Designing a nanobody against a bacterial four helix bundle protein

A phenylalanine stands out from one helix of the target, a bacterial four helix bundle protein, in a site that also includes leucine, isoleucines, serines and several lysines. The binder is a nanobody (VHH) modelled against that surface. All structures and binding effects here are computed predictions, and experiments could tell a different story.

Target sequence: MKSDNIIEEKTFNLALRIIKLYKYLVQEKKEYIISKQIMRSGTSIGANVAEALEAQSKKDFIAKMSIALKEANETKYWLRLLIASEYIEDRSGKSLKDETIEVIKILTAILKSSRKHEINV

Starting nanobody: QVQLVESGGGMVQPGGSLRLSCAASGFTFSSYIMHWVRRAPGKGPEWVSTILFTPGLPSYADSVEGRFTISRDNAKNTLYLQMNSLKPEDTALYYCAKANYENPDEDYGYWGQGTQVTVSS

The two are predicted to dock like this:
Amino acid sequence: MKSDNIIEEKTFNLALRIIKLYKYLVQEKKEYIISKQIMRSGTSIGANVAEALEAQSKKDFIAKMSIALKEANETKYWLRLLIASEYIEDRSGKSLKDETIEVIKILTAILKSSRKHEINV
Amino acid sequence: QVQLVESGGGMVQPGGSLRLSCAASGFTFSSYIMHWVRRAPGKGPEWVSTILFTPGLPSYADSVEGRFTISRDNAKNTLYLQMNSLKPEDTALYYCAKANYENPDEDYGYWGQGTQVTVSS
């Protein structure tokens, strides 16, 4: 996906890679439990970002971006489990985990900047 | 390379108005939350205003709310601060700042050289 917005582009591309991972786990590894969890969490990141980009208030924007961050952290946890349990190869698993970590950093920065008005700094 | 160039400062009487501009280059301006920050003589940096990238929702420090208006033109890669009803307390060096997506522990990734606003009374 091409987008004028970096976080929209990165979270969409991450979702596509998570869909590919889901198919691999189901079809090649016959893994049906963690695969469903990571499919839900990994695709929800970009879905919540897309909603935040349409927000009509700062409160709604922060709420949606906060959900996206929580889903990204959950996705990272599932990737760590899949790597440690040897369901996926270290190299490809680390690549996807690193992409997820980059998304977490950007979402964290967006939320910190959005909340400037909420704290007395 | 990232550049932020502030302009539009000057000397004005209390009650007057100024419009600051910040020309941005070297990054995808439309992807970043942007800030105005000021430094009064002998003081540390003080947050003034923040604007989201999309939707372009603003927030303001209590000391300037109702008097200052932040805006952005993503097509021109330009951030603005309209300052009305200026007070001697607004005398400061005003900086345009880019949110830090690379290190979320830091509030600002880059800022310009600043533009001086002097409200004489």

Numbering runs sequentially along each chain, without an antibody scheme. At the start, the binder's CDR2 residues Leu52 and Phe53 lie against that phenylalanine, target Phe61. CDR1 hydrogen-bonds to the backbone of target Asp4 and Ile6, while CDR3 follows the target from Lys105 to Lys116. Each mutant is made from, and compared with, the best design so far, called the template.

1. Tyr101→Met in CDR3 lowers predicted affinity, so the template is unchanged. The tyrosine covers target Ile106, Ala109 and Ile110, whereas methionine holds only Ile110. Binder Pro104 also leaves target Lys105, and CDR3 loses hydrogen bonds to target Lys112 and Lys116. A broad ring probably covers this nonpolar helix face, and supports the loop, better than a thin, flexible chain.

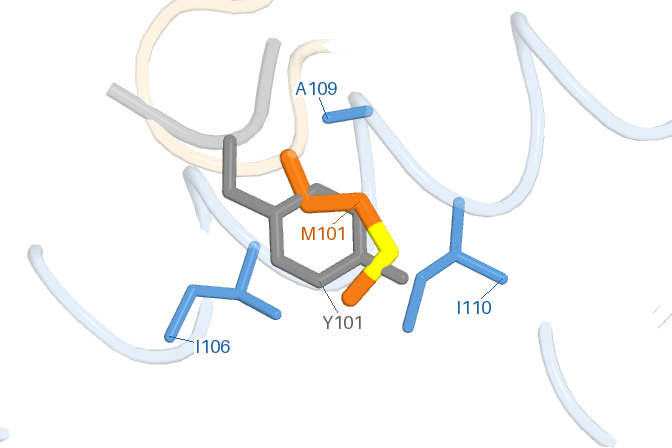
Tyr101→Met, with the old side chain in gray, the new one in orange, and target Ile106, Ala109 and Ile110 in blue. Only one of the repeated predictions is pictured each time, with dashes for its possible hydrogen bonds; the text counts only contacts that most of the models share.

2. Asn100→Val in CDR3 underperforms in silico and is dropped. Either side chain only grazes target Ala109, but with valine, binder His35 loses its contact with target Ser113, and binder Pro104 with target Lys105. The polar asparagine may therefore matter indirectly, through loop shape.

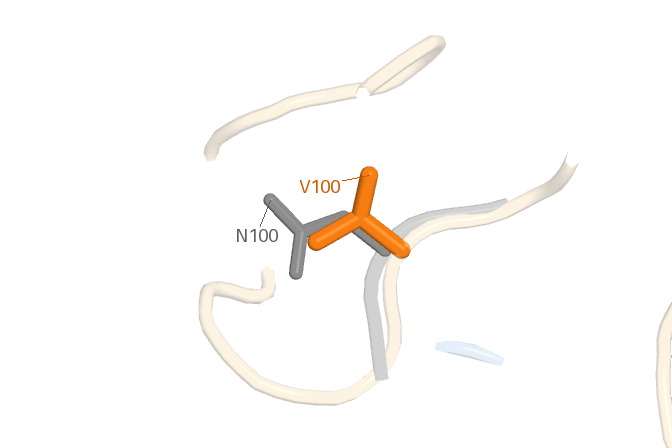
Asn100→Val, with no target residue close enough to draw.

3. Leu52→Met in CDR2 is predicted to bind worse and is not kept. Leucine rests against target Phe61 and Ser114, both of which methionine merely brushes. A new contact between binder Phe53 and target Ile7 does not compensate. Both side chains are hydrophobic, so leucine's branched shape seems to be what counts.

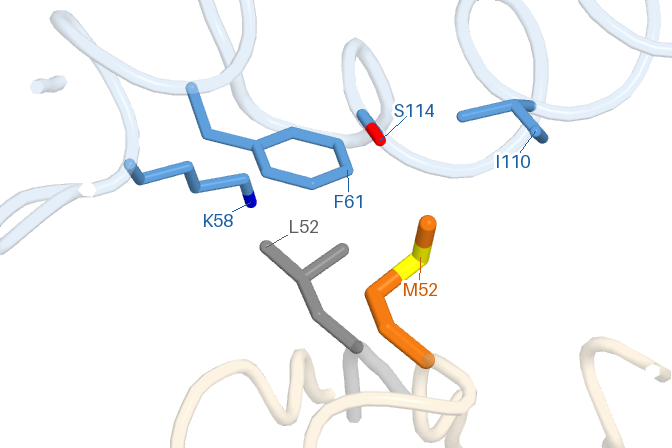
Leu52→Met beside target Lys58, Phe61, Ile110 and Ser114.

4. Leu52→Gly is expected to reduce affinity, and leucine stays. Removing the side chain removes the packing against target Phe61 and Ser114, and the hydrogen bond from binder Tyr108 to target Lys116 goes too. Glycine likely leaves a gap and may loosen CDR2.

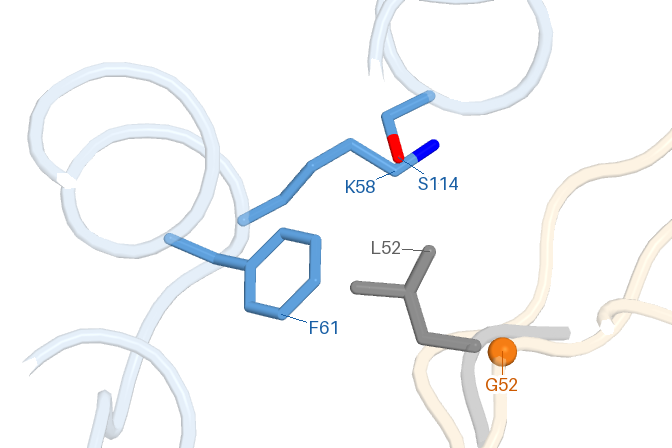
Leu52→Gly beside target Lys58, Phe61 and Ser114.

5. With Pro55→Asn in CDR2, predicted affinity is higher, and this mutant becomes the template. Proline skims target Ala52, Leu53, Ala55 and Phe61, while asparagine has no lasting contact with the target, so the contacts do not explain the gain. Releasing proline's backbone restraint might let the turn settle more comfortably.

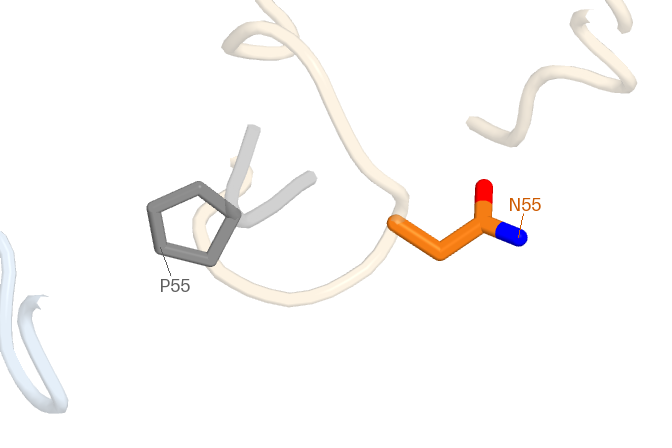
Pro55→Asn, with the old binder laid onto the new pose and no target residue near enough to draw.

6. Leu52→Phe is predicted to bind far worse and is discarded. The ring keeps leucine's contacts with target Phe61 and Ser114 and adds Lys58, and binder Leu57 now reaches target Phe61. However, hydrogen bonds are lost from binder His35 to target Ser113 and from the backbone of binder Tyr60 to target His117. The extra bulk may shift the surrounding interface out of position.

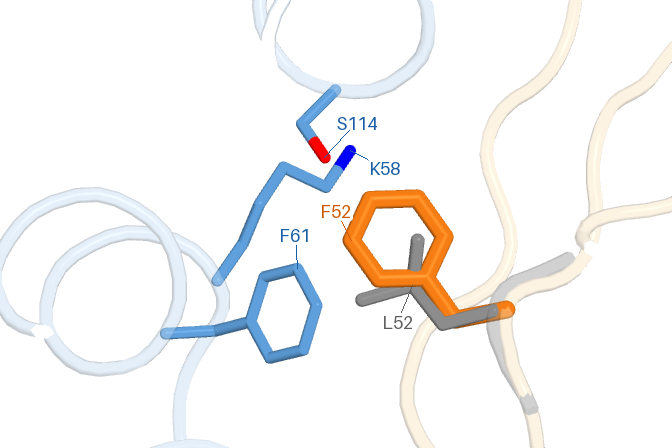
Leu52→Phe with target Lys58, Phe61 and Ser114.

7. Glu102→Asp in CDR3 leaves predicted affinity about the same, so the template keeps glutamate. Both acids sit at the edge of contact with target Lys105, which may be why shortening the side chain matters little. The hydrogen bond from binder His35 to target Ser113 disappears without evident cost, so its loss alone is unlikely to explain the previous result.

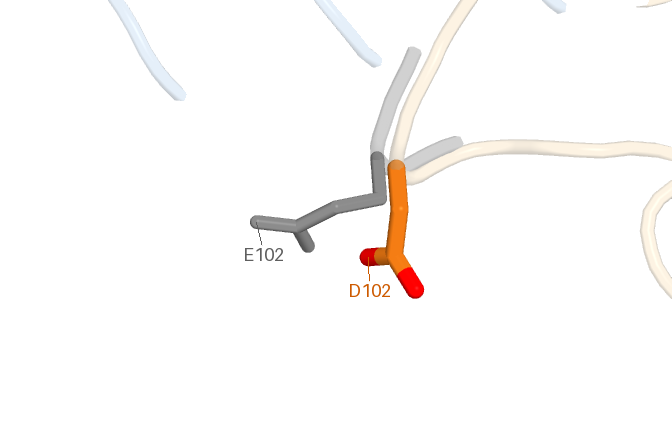
Glu102→Asp, with no target residue within drawing distance.

8. Asp107→Lys in CDR3 performs on a par with the template in silico and is not adopted. Reversing the charge breaks salt bridges to target Lys112 and Lys116, leaving glancing contacts with Lys112, Ser113, Arg115, His117 and Glu118. Meanwhile, binder Asp62 forms a salt bridge with target Lys116, and the backbone hydrogen bond of binder Tyr60 moves from target His117 to Lys116. These new partners plausibly offset the loss.

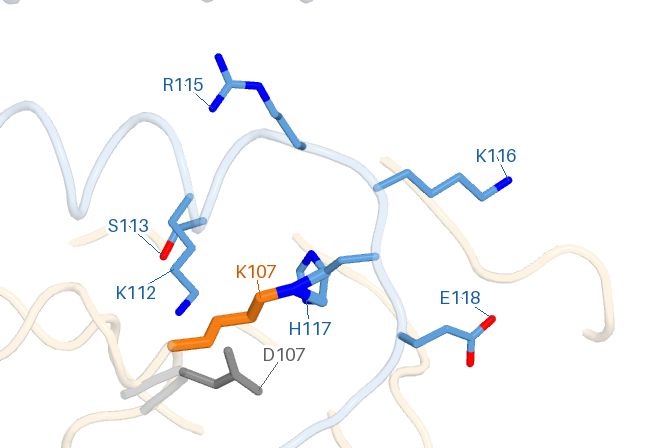
Asp107→Lys among target Lys112, Ser113, Arg115, Lys116, His117 and Glu118.

9. Pro58→Thr in CDR2 is expected to enhance affinity and joins Asn55 in the template. Proline makes no consistent target contact, while threonine lightly touches target Lys58, against which binder Leu52 now packs. Hydrogen bonds are lost from binder His35 to target Ser113 and from binder Ser59 to target Lys58. This trade does not clearly explain the gain, though threonine's freer backbone may help.

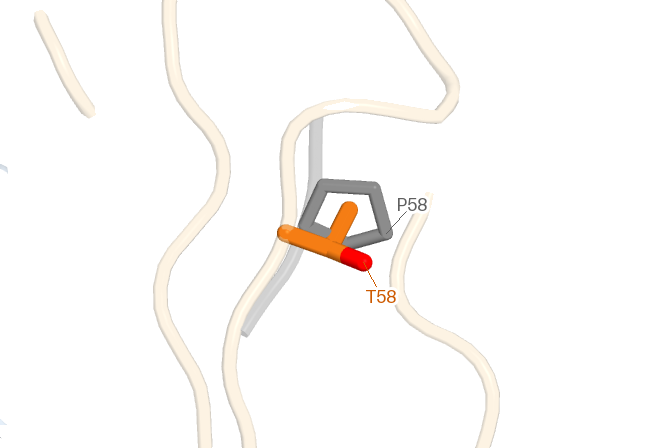
Pro58→Thr, with no target residue close enough to appear.

10. Glu102→Asp, now made on the template carrying Thr58, again leaves predicted affinity essentially unchanged and is set aside. The faint contact with target Lys105 gives way to a position near the target's own Glu102. Like charges repel, but any penalty seems small here, perhaps because solvent screens it.

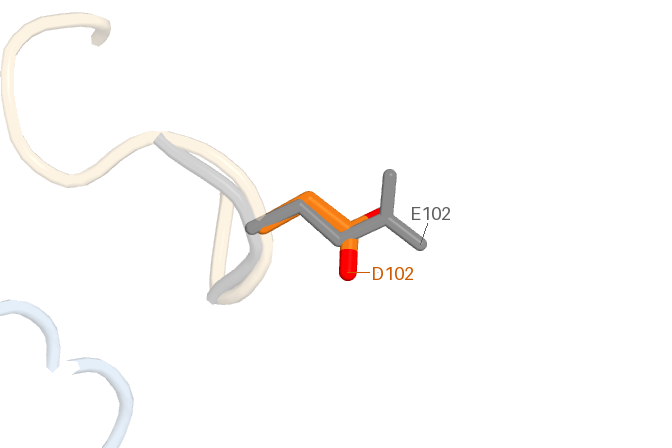
Glu102→Asp in the binder, with no target residue near enough to show.

11. For Asn100→Met, predicted affinity is lower, and asparagine stays. Methionine just brushes target Ala109, as asparagine does, so the contacts offer no explanation. Since valine also underperforms, the loop may prefer a small polar residue here to a hydrophobic one.

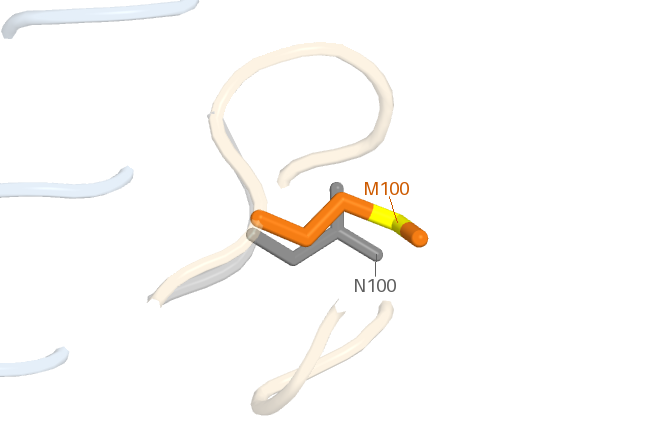
Asn100→Met, with no target residue in drawing range.

12. Phe53→Trp in CDR2 underperforms by a wide margin in silico and is rejected. Phenylalanine nestles among target Asn5, Leu53, Phe61 and Ile110. Tryptophan keeps these and adds Ile7 and Met65, while binder Leu57 gains target Phe61. But binder Leu52 comes away from target Lys58 and Ser114, and framework Trp47 from target His117. The larger ring probably wedges the neighboring surfaces apart.

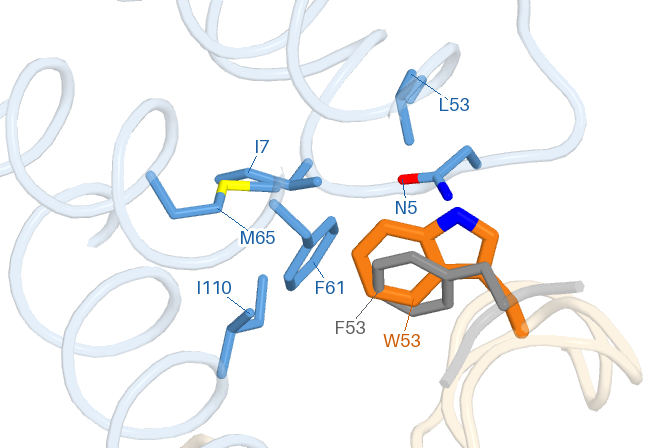
Phe53→Trp among target Asn5, Ile7, Leu53, Phe61, Met65 and Ile110.

13. Tyr32→Thr in CDR1 is expected to reduce affinity sharply, so tyrosine remains. Neither residue has a stable target contact in this comparison, yet the adjacent binder Ser31 loses its hydrogen bonds to the backbone of target Asp4 and Ile6. The aromatic ring likely braces CDR1 so that the serine can reach its partners.

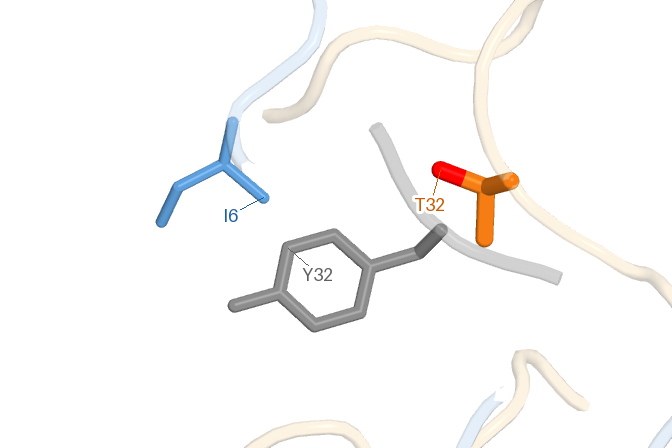
Tyr32→Thr near target Ile6.

14. Ser30→Gly in CDR1 is predicted to bind about as well as the template and is not carried forward. The hydrogen bond to the backbone of target Asp4 gives way to slight contact with Asp4 and Asn5, and binder Leu52 leaves target Lys58. That bond appears dispensable, possibly because water can replace it.

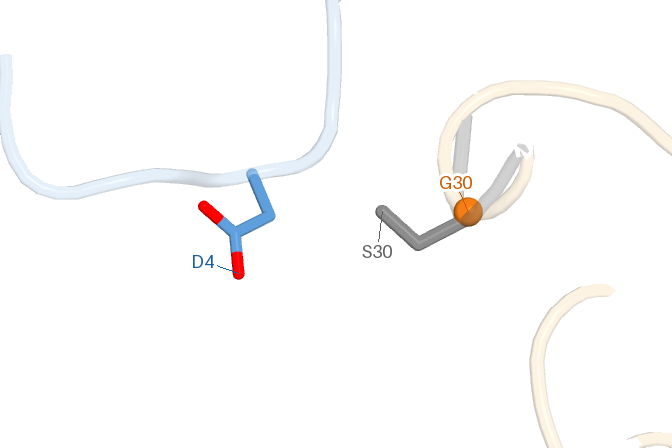
Ser30→Gly next to target Asp4.

15. Pro104→Ala in CDR3 makes little difference to predicted affinity, and proline stays. Alanine gives up the packing against target Lys105 but still rests on Thr108 and keeps its backbone hydrogen bond to Lys112. The main chain may matter more here than the ring.

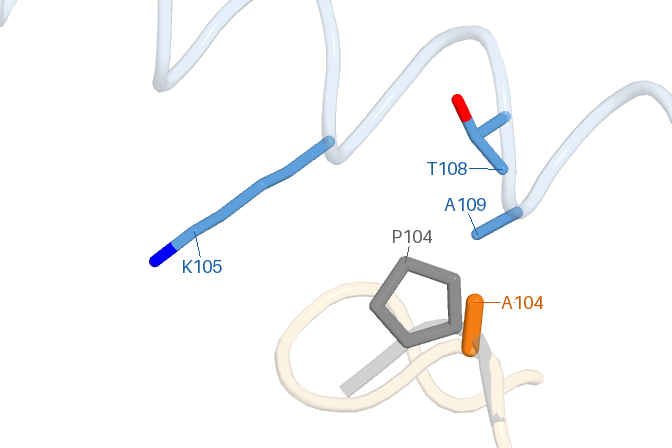
Pro104→Ala beside target Lys105, Thr108 and Ala109.

16. Ile33→Pro in CDR1 outperforms the template in silico and is carried forward. Proline keeps isoleucine's contacts with target Ile110 and Ser113. Around it, binder Thr50 and Leu52 close onto target Ser113 and binder Leu57 onto target Phe61, although Leu52 lets go of target Lys58. The compact ring may allow a closer approach to the helix while stiffening CDR1.

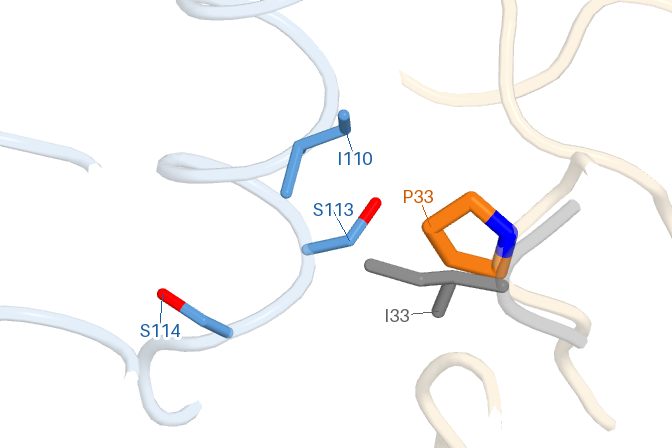
Ile33→Pro with target Ile110, Ser113 and Ser114.

17. Ser30→Asn is expected to have little effect on affinity, so the template keeps serine. Both small polar residues hydrogen-bond to the backbone of target Asp4. Together with the glycine result, this suggests a tolerant position.

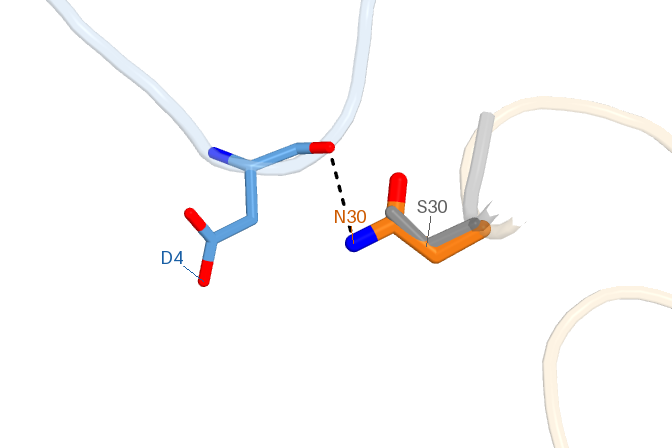
Ser30→Asn next to target Asp4.

The best design overall carries Ile33→Pro, Pro55→Asn and Pro58→Thr. It is predicted to bind far better than the starting nanobody, and its interface is modelled with confidence.

Final nanobody: QVQLVESGGGMVQPGGSLRLSCAASGFTFSSYPMHWVRRAPGKGPEWVSTILFTNGLTSYADSVEGRFTISRDNAKNTLYLQMNSLKPEDTALYYCAKANYENPDEDYGYWGQGTQVTVSS

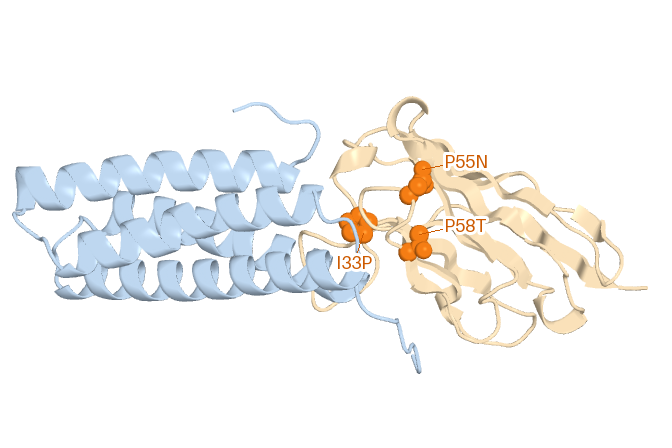
The whole final complex, with the target in pale blue, the binder in pale orange, and side chains that differ from the start as orange spheres.

The predictions favor a closely fitted hydrophobic center. Binder Leu52 and Phe53 cover the patch around target Phe61, with leucine preferred over glycine, methionine or phenylalanine at 52, and phenylalanine over tryptophan at 53. Avoid enlarging either: both bulkier residues reach more of the target yet are predicted to bind far worse. At binder position 101, an aromatic ring spanning target Ile106, Ala109 and Ile110 is favored over methionine.

Around that center, the predictions favor residues that seem to set loop shape: compact proline at binder position 33, polar asparagine and threonine in place of the prolines at 55 and 58, and asparagine over a hydrophobic residue at 100. They also favor keeping aromatic Tyr32 beside Ser31, whose hydrogen bonds reach the backbone near the target's N-terminus. Binder positions 30, 102, 104 and 107 tolerate the edits tried, including a charge reversal at 107, so the modelled interface appears to depend more on central fit and loop support than on those peripheral contacts.